The starting design is a 77-residue minibinder that lays two helices against its target, a nucleotidyltransferase family protein from Nitrobacteraceae (the sequence used may be a single domain of it). Nothing here comes from a binding experiment: structures and outcomes alike are computed.

Target sequence: MDMREEWLRDLAGWTSNNGSIRELWLFGSRADDTARPDSDVDLGLGLTAPVGDHDWARGNYYALGDQWQRELEAIVGRHVSLEAITPDEPGRAVVRKWVLLWRRDDEVKTENR

Starting binder sequence: MSKAEIIIELLPEMAAAARRFLRKIAELLREMRREDPDDPDGRERREYIQFKMVRITQDFDRFMRKFRRRLKEVFRQ

The binder's first helix sits mainly against a target helix carrying Y61, Y62, A63 and D66. Binder A17 rests on target Y62, while binder R20 and R23 form salt bridges with target D66. The second helix spans a more charged surface, where binder Y48 hydrogen-bonds to target E89 and R96, K52 pairs with target E83 and E89, and D59 pairs with target R58. Each variant is made from, and compared with, the current lead, the best design so far.

The first variant combines A17L, K52V, D59W and K66S, and ranks lower. It gives up the charges that paired K52 with target E83 and E89 and D59 with target R58, and adds bulk where A17 met target Y62; K66 had no lasting contact. The lost salt bridges are a plausible cause, but the variant cannot be placed reliably on the target, and no substitution can be singled out.

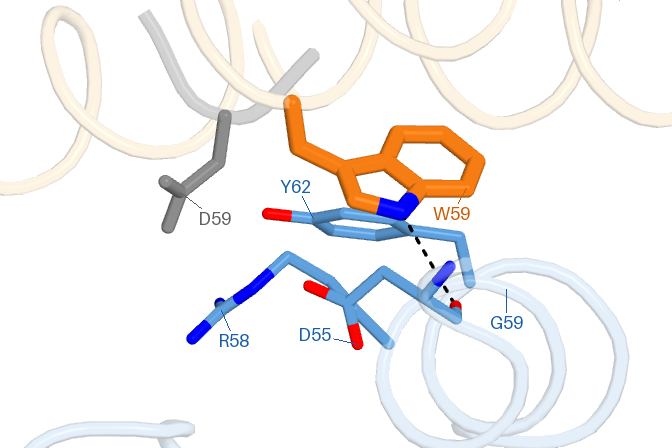
D59W beside target D55, R58, G59 and Y62, with the old side chain in gray, the new one in orange and target residues in blue. Here and below, any dashes link polar atoms that lie close in one sampled model; the description keeps to bonds found in a majority of the models.

R55S, on the second helix, leaves the ranking about the same. Arginine lies against target T86, whereas serine only grazes it, so this contact seems to contribute little. The starting design remains the current lead.

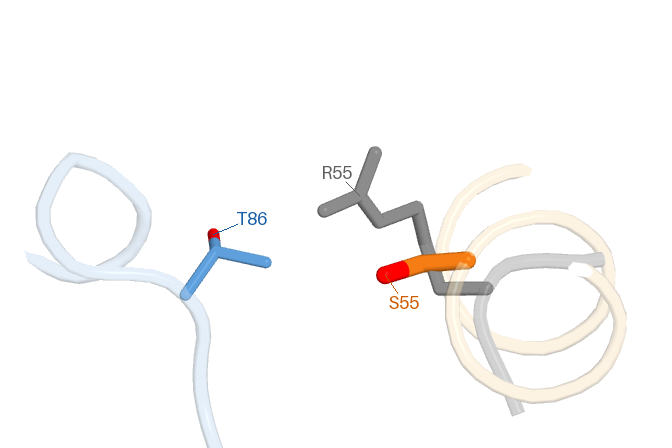
R55S beside target T86.

With R23F, the binder is predicted to bind more weakly. Phenylalanine cannot replace the arginine's salt bridge to target D66, which may explain the result, though the prediction is too uncertain to show where the ring goes.

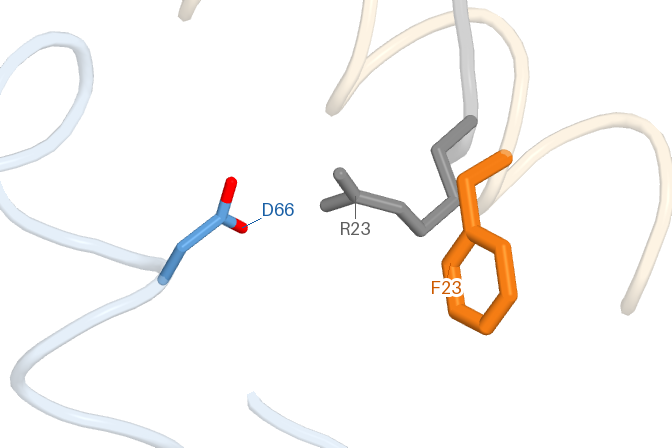
R23F beside target D66.

K24L ranks far higher and becomes the current lead. The lysine on the first helix donated a hydrogen bond to the backbone of target L82; leucine instead packs against the rings of target Y61 and Y62. Binder R20 also gains contact with target Y62 and a hydrogen bond to the Y61 backbone, and binder D59 gains a hydrogen bond to target Y62. Covering these tyrosines with a nonpolar side chain is probably worth more than a hydrogen bond that water could also supply.

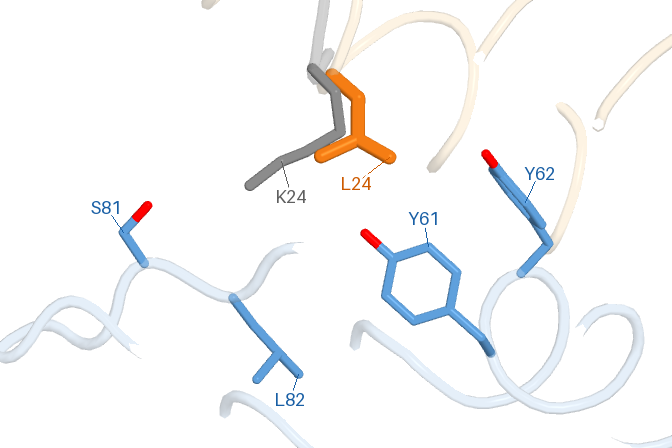
K24L among target Y61, Y62, S81 and L82.

Adding D41H makes no appreciable difference to the ranking. Neither side chain at this second-helix position keeps hold of the target, and the substitution is dropped.

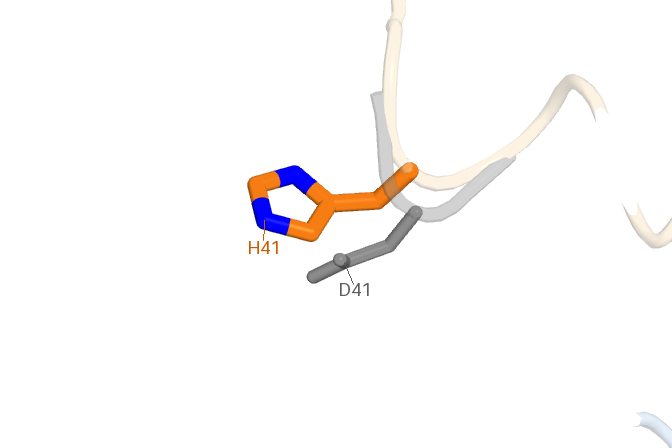
D41H, with no target residue near enough to draw.

R23K ranks about level with the current lead and is not kept. Lysine preserves the salt bridge to target D66 and adds a hydrogen bond to target Q69, while binder R20 loses its bond to the backbone of target Y61. The gain and loss may offset each other.

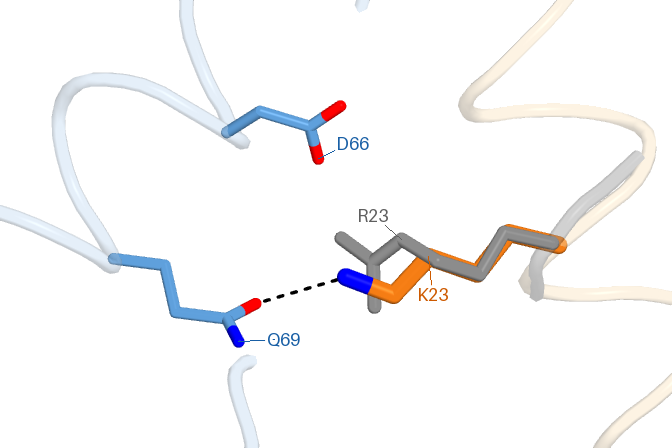
R23K beside target D66 and Q69.

Together, A17G, R20W, V54A and I56E are predicted to stabilize the complex, and all are carried forward. At position 20, arginine's hydrogen bonds and its salt bridge to target D66 give way to a broad tryptophan ring lying across target Y61, Y62, G65, D66, Q69 and L82. E56 hydrogen-bonds to target Y62 through both side chain and backbone, where isoleucine hardly reached it. G17 has only slight contact with that tyrosine, and position 54 stays out of the interface.

Nearby, binder F21 now meets target Y62 and L24 meets target E83, although D59 loses its hydrogen bond to target Y62 and R45 approaches the similarly charged target R96. The tryptophan's packing and the glutamate's hydrogen bonds are likely contributors, but neither is tested alone.

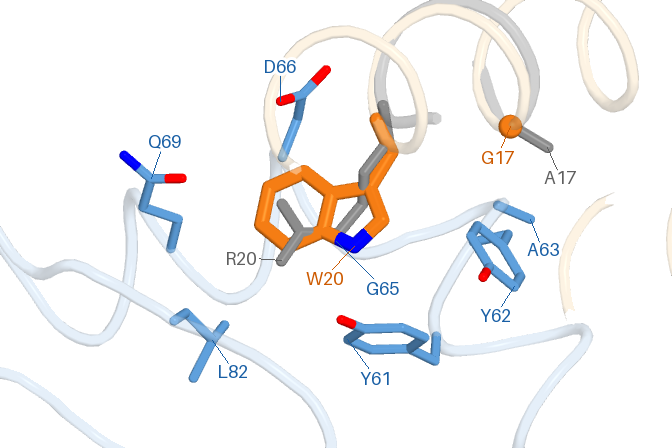
R20W and A17G among target Y61, Y62, A63, G65, D66, Q69 and L82.

A16V with W20I ranks far lower. A16 only brushed target Y62 and A63, whereas W20 covered a wide patch that the smaller, branched isoleucine is unlikely to span. Both new residues are also branched at the beta carbon, which helices tend to disfavor. No dependable binding mode emerges, so their separate effects are unknown.

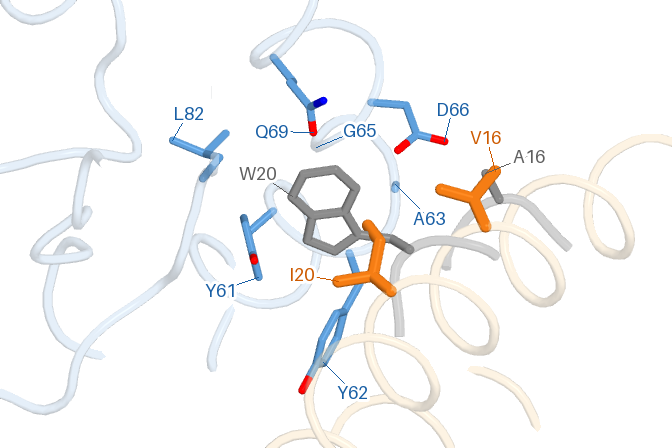
W20I and A16V among target Y61, Y62, A63, G65, D66, Q69 and L82.

The variant pairing R23K with R55K is predicted to bind more tightly, and takes over as the current lead. In the W20 background, R23 was hydrogen-bonded to the backbone of target L82; lysine restores the salt bridge to target D66 and reaches Q69. K55 still lies on target T86, though close to the positive charge of target R58. R23K was neutral earlier, when arginine already paired with D66, so its value may depend on its neighbors. A contribution from R55K cannot be excluded.

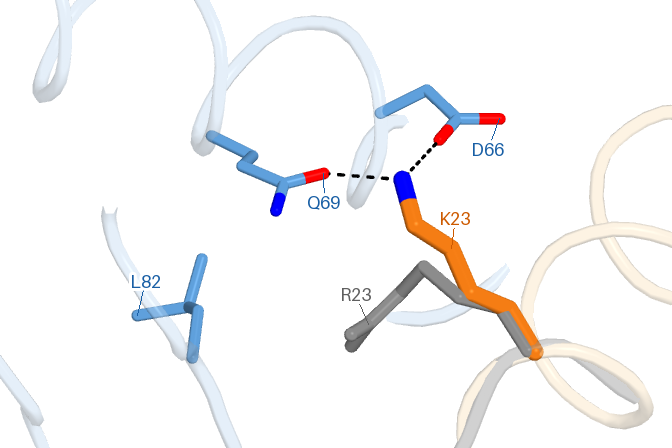
R23K beside target D66, Q69 and L82.

Y48D is predicted to destabilize the complex greatly. The tyrosine hydrogen-bonded to target E89 and packed against E89, V95 and R96. Aspartate finds a salt bridge with target R92, but the bridges from binder E31 to target R96 and from binder K52 to target E89 disappear, as does the contact of A16 with target A63. A new charge pair apparently cannot make up for a ring that supports the surrounding interface.

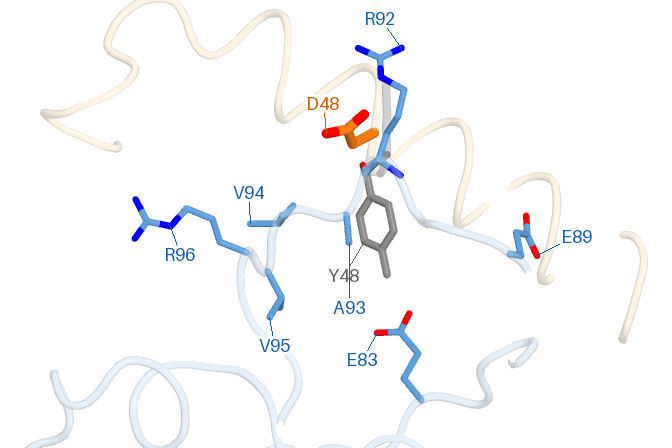
Y48D among target E83, E89, R92, A93, V94, V95 and R96.

The ranking holds steady with M53I, which is not retained. Neither residue engages the target consistently. Elsewhere, binder E44 gains packing against target V95 while Y48 loses packing against target E89, with little net effect.

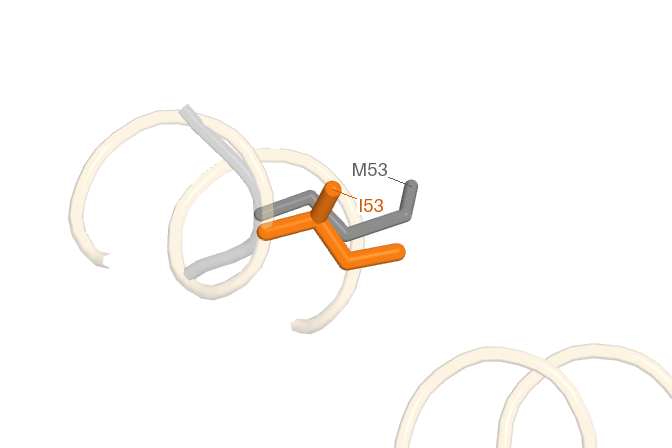
M53I, with no target residue within drawing range.

R62M also ranks about the same. Methionine removes a positive charge from beside target R58 but makes no lasting contact of its own. The repulsion is presumably mild, and the current lead keeps its arginine.

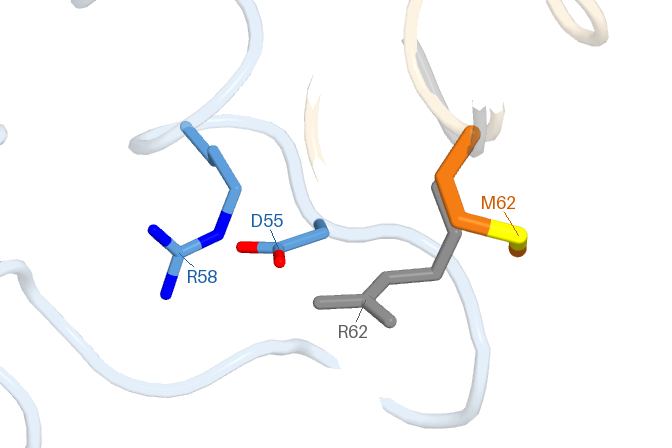
R62M beside target D55 and R58.

A variant carrying A16K, F21Y, I49L and K55Q is predicted to bind far more weakly. In the current lead, A16 touches target A63, F21 target Y62 and K55 target T86, while I49 has no stable partner. Since serine was tolerated at 55 earlier, suspicion falls more on the long lysine or the added hydroxyl near the target helix. This remains a guess, because the variant's position on the target is unresolved.

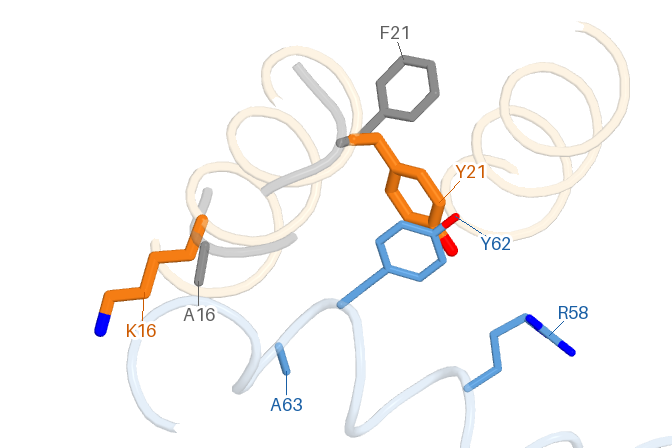
A16K and F21Y near target R58, Y62 and A63, with the variant laid onto the earlier design's pose.

L24W plus K52W ranks far lower. L24 fitted against target Y61, and K52 bridged target E83 and E89 while hydrogen-bonding to the A84 backbone. Tryptophan cannot form those salt bridges and may be too bulky at either site, but there is no trustworthy model of the complex to tell which matters more.

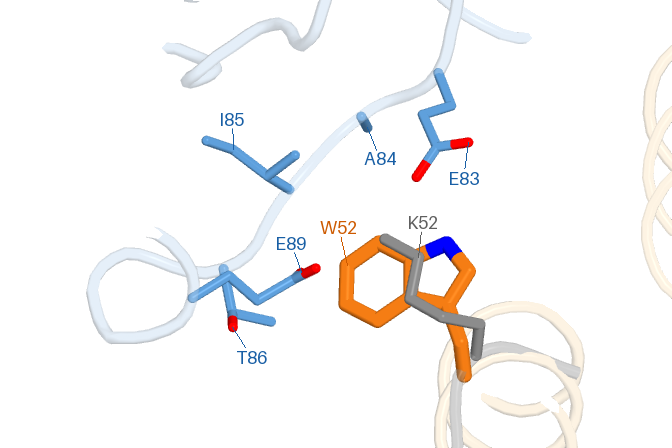
K52W near target E83, A84, I85, T86 and E89, with the variant laid onto the earlier design's pose.

G17S is predicted to destabilize the complex. Serine packs against target Y62, which glycine only skimmed, and hydrogen-bonds to the backbone of target A63, while binder A16 loses its contact with A63. The contacts do not clearly explain the decline: an added hydrogen bond is no guarantee of a better design.

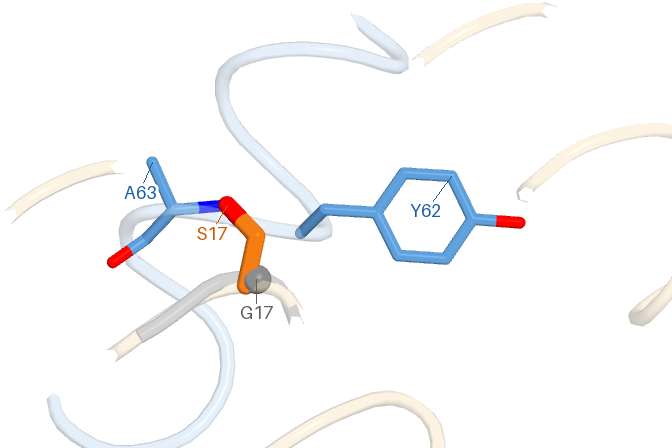
G17S beside target Y62 and A63.

Combining K23N, L24M, Y48L and F60W gives a variant that ranks far lower. N23 loses the links to target D66 and Q69, M24 leaves target Y61, and L48 touches target V94 in place of E89, V95 and R96. W60 stays on target Y62, as phenylalanine did. The binder shifts: F51 gains target V94 and F63 gains target D55 and R58, while E13 leaves target A63 and W20 leaves target Q69 and L82. Changing several anchors at once probably loosens the first helix, though the blame cannot be divided among them.

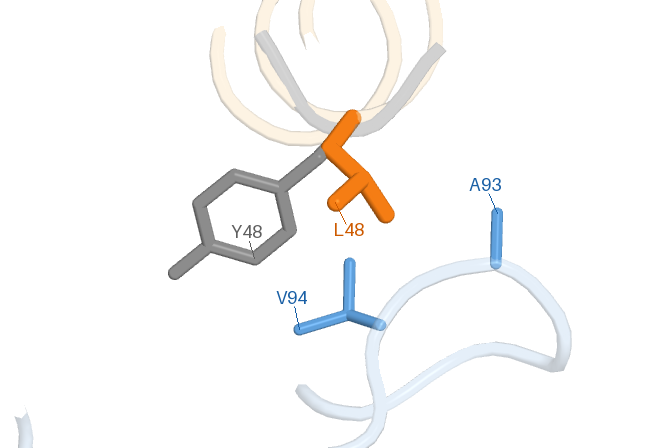
Y48L beside target A93 and V94, with the old binder laid onto the new pose.

The best design overall is the one produced by R23K with R55K. It carries A17G, R20W, R23K, K24L, V54A, R55K and I56E, ranks far higher than the start, and has a confidently predicted interface.

Final binder sequence: MSKAEIIIELLPEMAAGARWFLKLIAELLREMRREDPDDPDGRERREYIQFKMAKETQDFDRFMRKFRRRLKEVFRQ

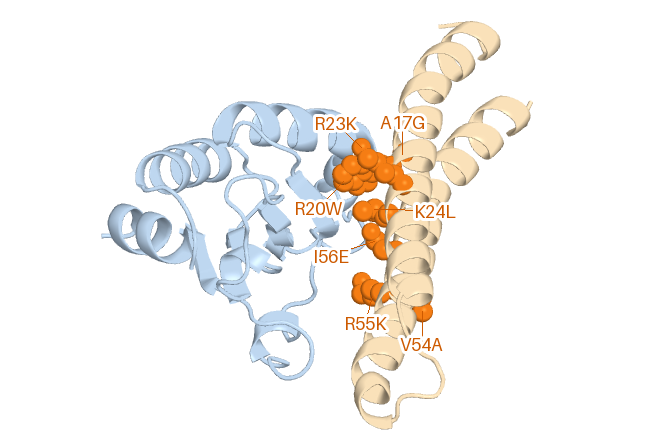
The whole final complex, with the target in pale blue, the binder in pale orange and side chains that differ from the start as orange spheres.

Against this target, the predictions chiefly favor covering its Y61 and Y62. Leucine at binder position 24 has the clearest support, because it brings a large gain alone. Around it, the best design places a broad aromatic ring at 20, phenylalanines at 21, 60 and 63, and a glutamate at 56 that hydrogen-bonds to both tyrosines, although their individual contributions are not isolated. Glycine is preferred to serine at 17.

Beyond that patch, the predictions favor tyrosine at binder position 48, against target E89, V95 and R96. They also appear to favor complementary charges: a positive residue at 23 for target D66, lysine at 52 for target E83 and E89, and aspartate at 59 for target R58, with the evidence for 52 and 59 coming only from combined substitutions. Binder positions 41, 53, 55 and 62 tolerate the single substitutions tried. The changes to avoid, on these predictions, are replacing the rings at 20 and 48 with smaller side chains and putting bulky aromatics at the salt-bridging positions 23, 52 and 59.